Scientist: How does an antibody grip a surface where charged side chains, exposed hydrophobic groups and glycine-rich loops all sit side by side? That is the problem posed by this site on a DUF6966 domain-containing protein from Pseudomonadota.

The target sequence is: MNLKDIDLTLKRMIELLRGVGGGRVVGWAAALEGVREDFHSDPKYASSKLVSMYGGMGSLSDLVLYSGGQALVVENNEFDMLRSRLYKLVKS

The starting antibody Fv is: VH: EVQLVESGGGVVQPGRSLRLSCAASGFPFKFFVMHWVRQAPGKGPEWVAVIRPFQGQTHSADSVKGRFTISRDNSFNTLYLQMNSLGPEDTAVYYCARGLFYGDPSGNFLHFDFWGQGTLVTVSS VL: QSVLTQPPSVSGAPGQRVTISCTGSSSNIGAGQGVHWYQQLPGRAPKLLIFDNNKRPSGVPDRFSGSKSGTSASLAITGLQTEDEAYYYCQSYDPSSDSVVFGGGTKVTVL

Co-folded model of the target and the binder:
Amino acid sequence: MNLKDIDLTLKRMIELLRGVGGGRVVGWAAALEGVREDFHSDPKYASSKLVSMYGGMGSLSDLVLYSGGQALVVENNEFDMLRSRLYKLVKS
Amino acid sequence: EVQLVESGGGVVQPGRSLRLSCAASGFPFKFFVMHWVRQAPGKGPEWVAVIRPFQGQTHSADSVKGRFTISRDNSFNTLYLQMNSLGPEDTAVYYCARGLFYGDPSGNFLHFDFWGQGTLVTVSS
Amino acid sequence: QSVLTQPPSVSGAPGQRVTISCTGSSSNIGAGQGVHWYQQLPGRAPKLLIFDNNKRPSGVPDRFSGSKSGTSASLAITGLQTEDEAYYYCQSYDPSSDSVVFGGGTKVTVL
Repeated sequence: MNLKDIDLTLKRMIELLRGVGGGRVVGWAAALEGVREDFHSDPKYASSKLVSMYGGMGSLSDLVLYSGGQALVVENNEFDMLRSRLYKLVKS
Repeated sequence: EVQLVESGGGVVQPGRSLRLSCAASGFPFKFFVMHWVRQAPGKGPEWVAVIRPFQGQTHSADSVKGRFTISRDNSFNTLYLQMNSLGPEDTAVYYCARGLFYGDPSGNFLHFDFWGQGTLVTVSS
Repeated sequence: QSVLTQPPSVSGAPGQRVTISCTGSSSNIGAGQGVHWYQQLPGRAPKLLIFDNNKRPSGVPDRFSGSKSGTSASLAITGLQTEDEAYYYCQSYDPSSDSVVFGGGTKVTVL
């Protein structure tokens, strides 16, 4: 498990979420920041917690970034790549 | 303007198959989670299936699992429902529905902000 | 049976207040899942009326309001008007079955 790549991936995801702002996106940014901090003290716990965020409807897997009712094309393409990369890094 | 237009409904005999389509326009279809929701005569809506925008994972209600398959073609902005082994209990108006926002880690807030007009499926012997 | 329970009907005179209950369980509404409401006019598709428990989409009058407490939710209509005569459905999510769940609907009759 590459903790440096995990940290950098989480950092960029959090930046994208905070750049959009508002609504339920703020809750996701805060949750991922908490997981990022947990990776410093207990990587096994942090990995299990993060993996659980990908399951079910309305999970991290389903998150789409909007502004003013419009899907943000560039931001969503990057966020989708990052969340897929993050899952692979944690499950490796 | 957001538009969802269902088609492919009709009268079919029990045990037969039917394929529904939903043409989407007025929004970037590929970024939205899409659903089928059905409503039997005189009843409340029943959620049928969901397809995610990116990885395309699907999930279906237990009442249709193994018989119905949701799919999408993002090149043609179209949602599909393949319905196999139809029975009288599948008689309903079938709606295409757009999901806007799903939730946060504390809870799921999935709701349907746009619905199509529906297409009627009648399963009758 | 619907996963969420609603009364089959409620009625009121024009100008009155009516409320519609939506009763769920500890696995859905009681687990912090959102409650949403739809209005369905005769022969029409459902239309989003209230989302995230108490928020109104643009164009929905403020005489419609929602609330959630414990395992139940409520839709209130104040200043009841004849055009409010419709079916109203609540909707939530059940994580135990990974499913969207609806109420059976309530007919609002304007007397």

Colleague: Each kind of surface needs its own partner: an opposite charge, a nonpolar cover or a hydrogen bond. All the structures here are computed, and every effect on binding is a model's judgment of the interface, with nothing measured. I mark antibody residues HC or LC for the heavy or light chain, numbering each chain sequentially.

Scientist: The starting design is our current lead. What happens with HC Gly103Tyr and HC Asp104Gly, both in CDR-H3?

Colleague: Predicted binding is weaker. In the lead, the backbone of HC Gly103 hydrogen-bonds to target Trp28, and HC Asp104 forms a salt bridge with target Arg24. The variant cannot be placed reliably on the target, so no new contacts explain the result. Neither substitution is kept.

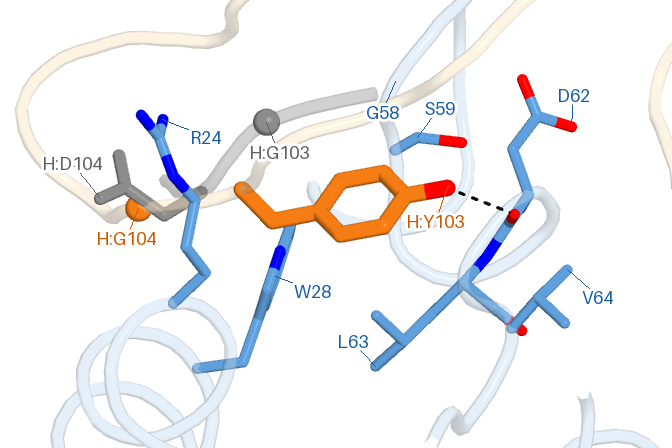
HC Gly103Tyr and Asp104Gly near target Arg24 and Trp28, with old side chains gray, new ones orange and target residues blue. Here and below, any dashes link polar atoms that lie close in one sampled model; a bond that most other predictions lack is treated as absent in the text.

Scientist: What about HC Pro53Lys, in CDR-H2?

Colleague: Predicted binding is far stronger, and this becomes the current lead. Proline has no consistent contact with the target. Lysine lies against target Asp62, hydrogen-bonds to the Leu63 backbone and forms a salt bridge with Asp80. Its reach and positive charge seem to suit this acidic patch, despite target Arg83 nearby. Elsewhere, HC Lys30 gains a hydrogen bond to target Asn77, and HC Arg52 gains one to the backbone of target Tyr54.

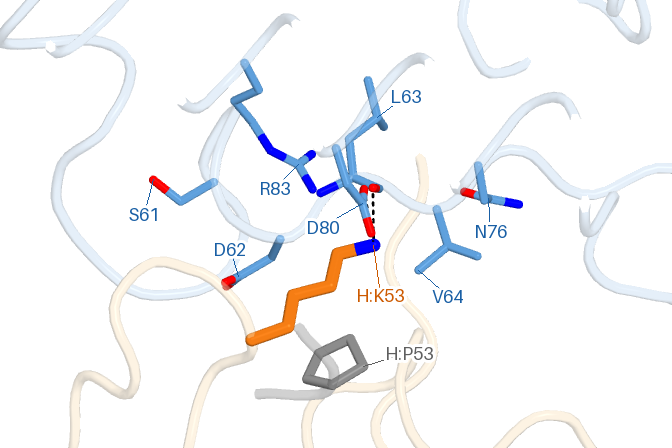
HC Pro53Lys with target Asp62, Leu63, Asp80 and Arg83.

Scientist: With that lysine in place, how does HC Gly103Trp fare?

Colleague: It weakens predicted binding and is dropped. Tryptophan rests against target Gly27, Trp28 and Ala31, but the backbone hydrogen bond to Trp28 disappears, and HC Pro105 loses its own contacts with target Trp28 and Ala31. The large ring probably takes space the loop already uses well.

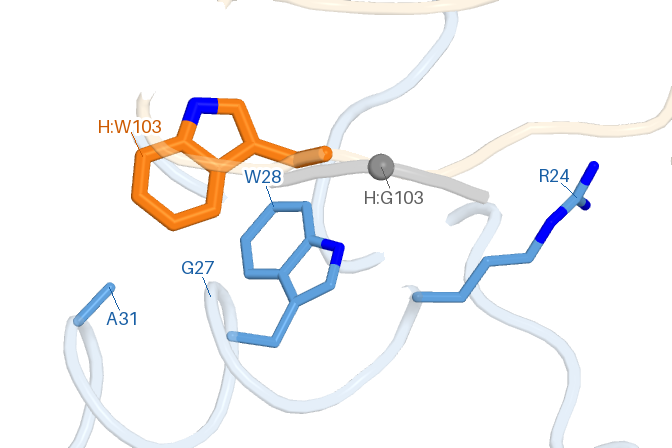
HC Gly103Trp with target Gly27, Trp28 and Ala31.

Scientist: And HC Arg52Gly together with HC Lys53Arg?

Colleague: Predicted binding is far weaker, so the lead stands. Arginine at HC 53 reproduces the lysine's contacts. Glycine at HC 52, however, gives up a salt bridge with target Asp62 and hydrogen bonds to target Ser59 and the Tyr54 and Gly56 backbones. Losing that network is the likelier cause, though this step does not separate the substitutions.

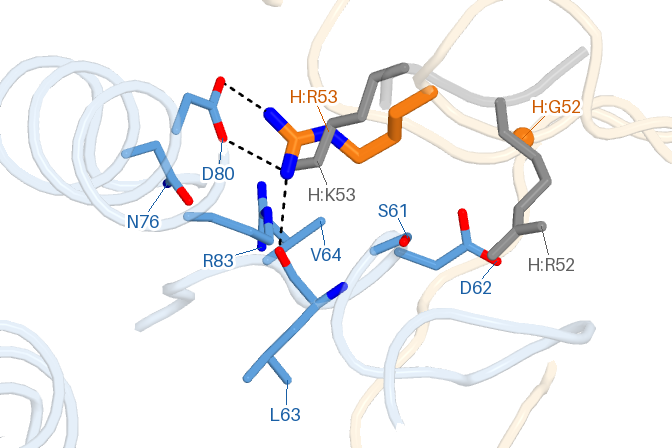
HC Arg52Gly and Lys53Arg with target Asp62, Leu63 and Asp80.

Scientist: Over in CDR-L3, what does LC Asp98Ser do?

Colleague: The variant is predicted to bind more weakly and is set aside. Aspartate sits against target Gly56 and Met57 and hydrogen-bonds to the Met57 backbone. Serine only grazes that methionine, perhaps because it is too short to make the same bond.

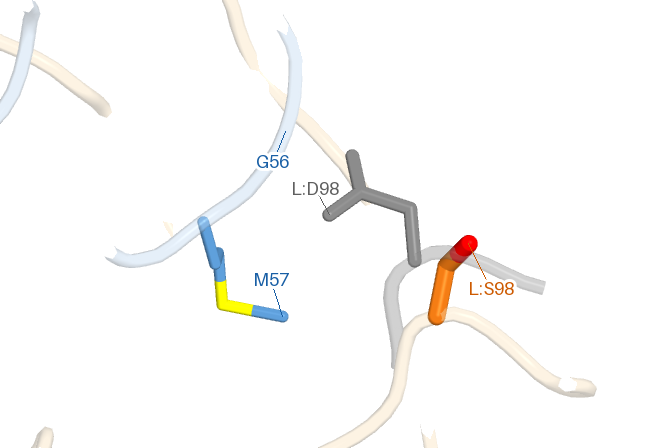
LC Asp98Ser with target Gly56 and Met57.

Scientist: Suppose HC Phe31Thr, in CDR-H1, comes with LC Tyr93Ser, in CDR-L3?

Colleague: Predicted binding weakens, and both aromatics stay. HC Phe31 covers target Val73, Asn76 and Asn77, whereas threonine meets Ala71 and Asn76. Serine at LC 93 loses the tyrosine's contact with target Met57, and HC Val50 loses touch with that methionine too. Reduced coverage at either patch could be responsible.

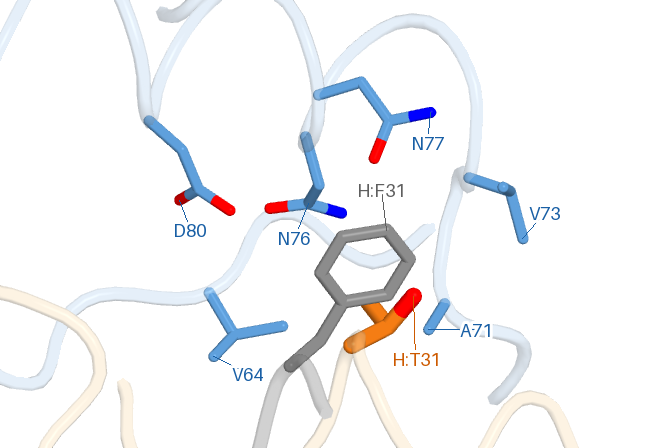
HC Phe31Thr with target Ala71, Val73, Asn76 and Asn77.

Scientist: What follows from LC Asp98Leu?

Colleague: Weaker predicted binding, so aspartate remains. Leucine's side chain cannot hydrogen-bond and hardly reaches target Met57. Since both a small polar replacement and a hydrophobic one lose the backbone bond and the close fit, those interactions appear to matter.

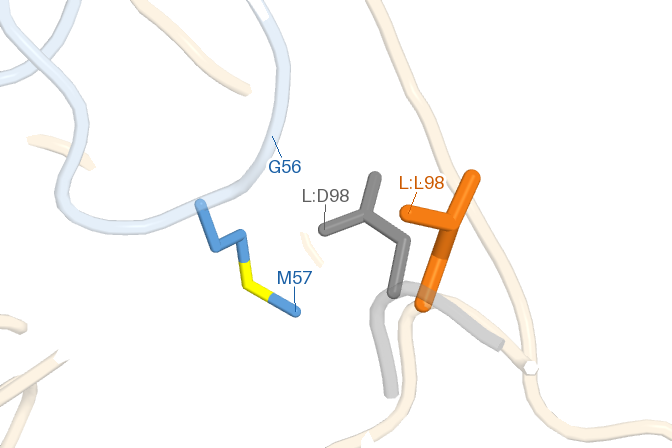
LC Asp98Leu with target Gly56 and Met57.

Scientist: Back in CDR-H3, how does HC Leu110Met compare?

Colleague: Predicted binding is about the same, and the lead keeps leucine. Both side chains lie against target Met57. Methionine also reaches target Asp62, but that extra contact brings no evident benefit.

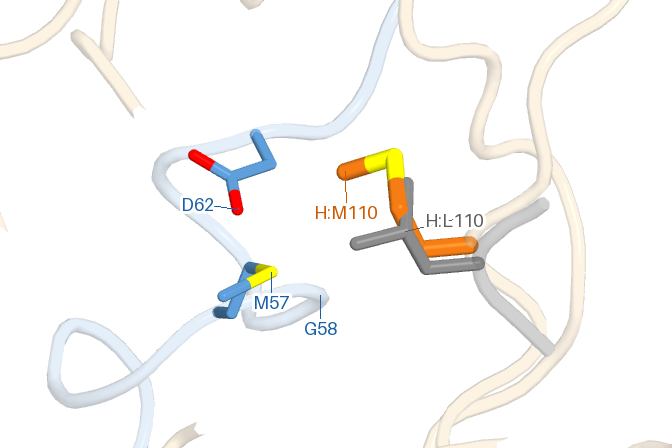
HC Leu110Met with target Met57 and Asp62.

Scientist: And a charge there, with HC Leu110Glu?

Colleague: Predicted binding is again essentially unchanged, and leucine stays. Glutamate loses the contact with target Met57 and puts a negative charge near target Asp62. Both look unfavorable, so the contacts do not explain this tolerance.

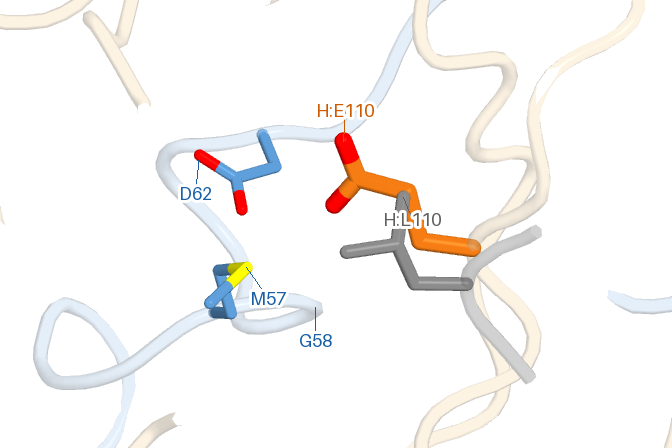
HC Leu110Glu with target Met57 and Asp62.

Scientist: The next step pairs HC Phe54Leu in CDR-H2 with HC Pro105Ala in CDR-H3. What is the result?

Colleague: Binding is predicted to be weaker, so neither carries forward. HC Phe54 spans target Tyr54, Ser61, Ser84 and Tyr87, while leucine retains only Ser61. Alanine at HC 105 keeps target Trp28 but loses Ala31. HC Arg52 also sheds its hydrogen bonds to target Tyr54 and Ser59. Both smaller side chains cover less surface, and either may contribute.

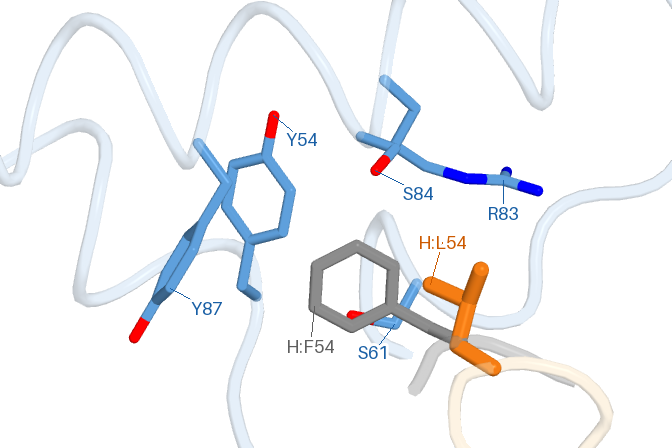
HC Phe54Leu with target Tyr54, Ser61, Ser84 and Tyr87.

Scientist: What does HC Tyr102Trp do in CDR-H3?

Colleague: It leaves predicted binding about level and is not adopted. Either ring rests against target Arg24, and the larger one finds no new partner.

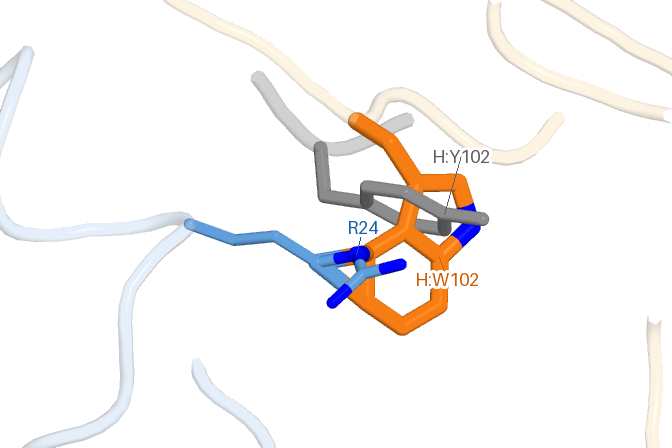
HC Tyr102Trp with target Arg24.

Scientist: And HC Tyr102Glu?

Colleague: Predicted binding is stronger, so glutamate joins HC Lys53 in the current lead. It keeps the contact with target Arg24 and adds one with Tyr66. A negative charge near arginine is plausibly favorable, although no salt bridge appears between them. LC Asp98 loses contact with target Gly56, as it also does in the tryptophan variant, so that loss is unlikely to explain the difference.

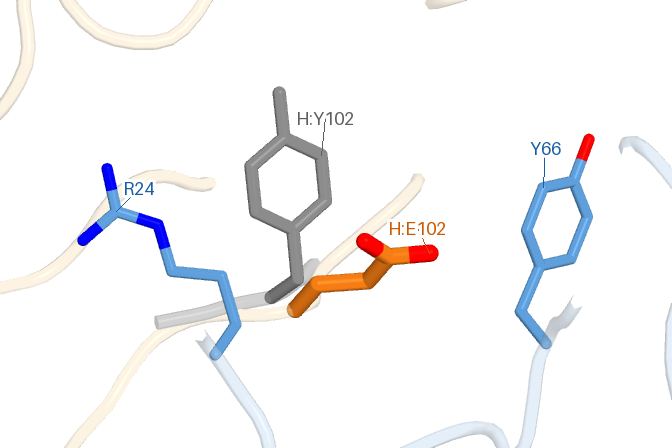
HC Tyr102Glu with target Arg24 and Tyr66.

Scientist: Further along that loop, what about HC Asn108Leu?

Colleague: That gives weaker predicted binding, and asparagine is retained. Its amide hydrogen-bonds to the backbone of target Met57. Leucine is similar in size but nonpolar, and merely brushes target Met57 and Gly58. As at LC 98, the exposed target backbone seems to prefer a polar partner.

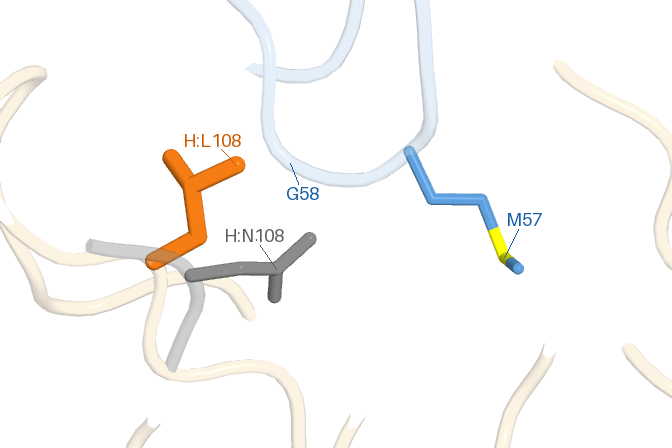
HC Asn108Leu with target Met57 and Gly58.

Scientist: How do HC Phe31Asn and HC Asp104Tyr fare together?

Colleague: Predicted binding is far weaker, and both are discarded. Asparagine hydrogen-bonds to target Asn77 and Asp80 but loses the ring's contact with Val73. HC Asp104, which in this lead rests against target Gly27, becomes a tyrosine with no lasting contact. The new hydrogen bonds apparently cannot offset the lost packing or negative charge, though I cannot divide the cost between the substitutions.

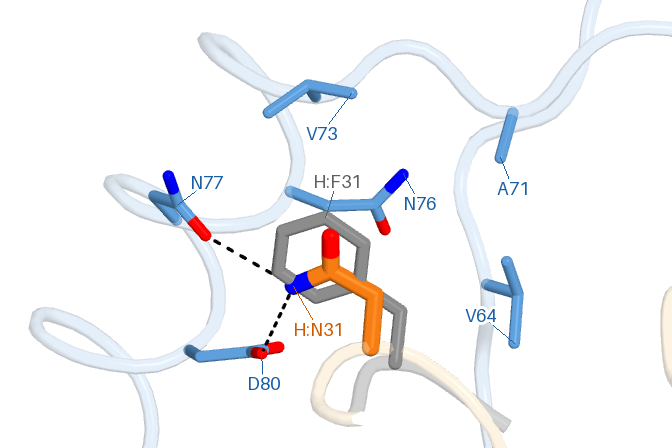
HC Phe31Asn with target Val73, Asn76, Asn77 and Asp80.

Scientist: What happens with HC Phe101His, in CDR-H3?

Colleague: There is no appreciable change in predicted binding, so the lead holds. Phenylalanine contacts target Trp28, Gly58, Asp62 and Leu63. Histidine keeps Gly58 and Asp62 and adds a hydrogen bond to the Gly58 backbone, which may balance the lost hydrophobic contact.

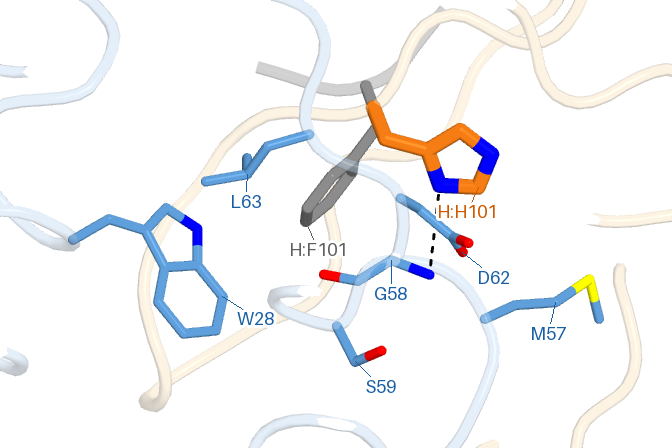
HC Phe101His with target Trp28, Gly58, Asp62 and Leu63.

Scientist: And HC Leu100Tyr alongside HC Phe101Gly?

Colleague: Predicted binding strengthens, and both enter the current lead. Tyrosine lies against target Tyr66, as leucine does. Glycine gives up the ring's contacts, but its backbone now hydrogen-bonds to target Tyr66 and to the backbone of target Val64. LC Tyr93 also gains a bond to the backbone of target Met57. Removing the ring may let the loop settle closer, but the gain belongs to the pair.

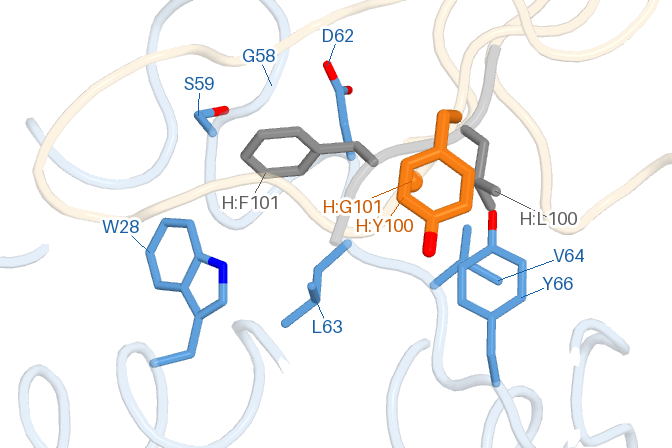
HC Leu100Tyr and Phe101Gly with target Trp28, Val64 and Tyr66.

Scientist: From there, what do HC Arg52Leu and HC Asn108Tyr do?

Colleague: They make predicted binding far weaker and are not kept. Leucine touches target Gly56 and Asp62 but cannot supply arginine's salt bridge or hydrogen bonds. Tyrosine lies over target Met57 and Gly58 and bonds to Asp62, giving up asparagine's bond to the Met57 backbone. Both steps that remove HC Arg52 fare very poorly, which suggests it is an anchor, although neither isolates it.

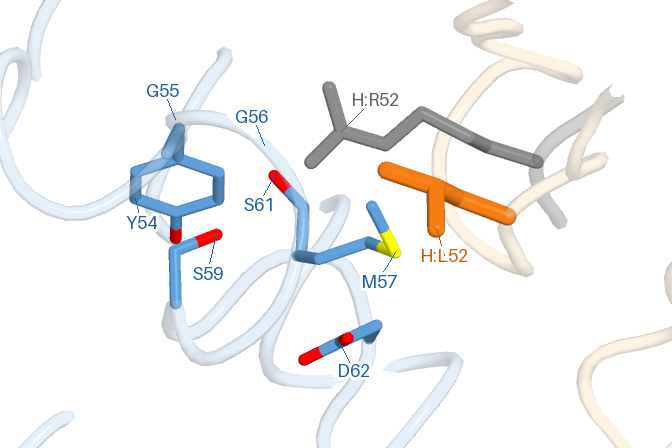
HC Arg52Leu with target Tyr54, Gly56, Ser59 and Asp62.

Scientist: What about HC Phe109Asp, in CDR-H3, with LC Tyr93Pro?

Colleague: Predicted binding is weaker, leaving the lead as it is. Aspartate trades the ring's contact with target Arg24 for a salt bridge. Proline loses both the packing and the hydrogen bond at target Met57, and LC Val100 also parts from that residue. Those losses may outweigh the new charge pair, or the phenylalanine itself may matter.

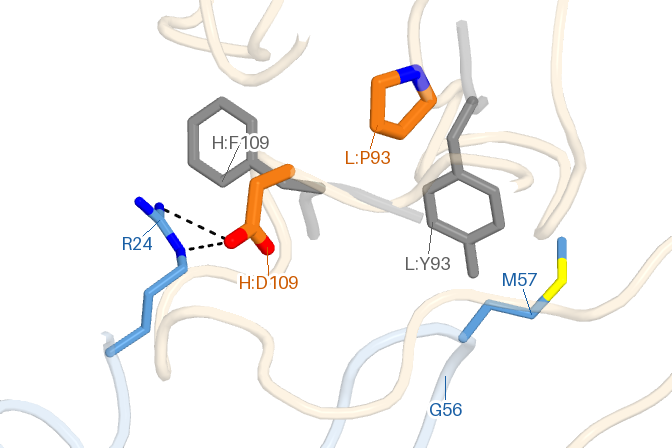
HC Phe109Asp and LC Tyr93Pro with target Arg24, Gly56 and Met57.

Scientist: Which design comes out best overall?

Colleague: The one carrying HC Pro53Lys, Leu100Tyr, Phe101Gly and Tyr102Glu, with the light chain unchanged. Its predicted binding is far stronger than the starting design's, and its interface is modelled with confidence.

Its sequence is: VH: EVQLVESGGGVVQPGRSLRLSCAASGFPFKFFVMHWVRQAPGKGPEWVAVIRKFQGQTHSADSVKGRFTISRDNSFNTLYLQMNSLGPEDTAVYYCARGYGEGDPSGNFLHFDFWGQGTLVTVSS VL: QSVLTQPPSVSGAPGQRVTISCTGSSSNIGAGQGVHWYQQLPGRAPKLLIFDNNKRPSGVPDRFSGSKSGTSASLAITGLQTEDEAYYYCQSYDPSSDSVVFGGGTKVTVL

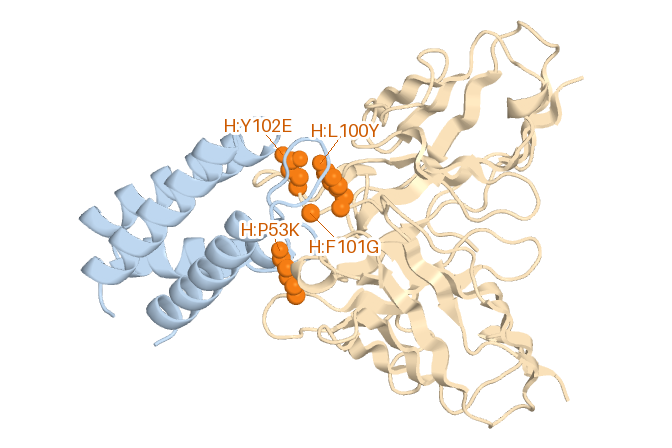
The final complex, with the target pale blue, the binder pale orange and side chains that differ from the start as orange spheres.

Scientist: So what does this target want from a binder?

Colleague: The predictions favor long, positive side chains at HC 52 and 53, facing target Asp62 and Asp80 and bonding to nearby backbone. Near target Arg24 and Tyr66, they prefer glutamate at HC 102 to tyrosine or tryptophan. They also favor HC Tyr100 paired with HC Gly101, whose backbone meets target Val64 and Tyr66.

Around target Met57, they favor polar partners for the backbone, HC Asn108 and LC Asp98. Aromatic cover from LC Tyr93 there, and from HC Phe31 and HC Phe54 on the target's helices, looks worth keeping, though that evidence comes from paired substitutions. HC 110 tolerates varied chemistry.

They argue against bulk at HC 103, against shrinking those aromatics, and against replacing side chains that bond to the target's backbone with hydrophobic ones, even where new contacts appear in exchange.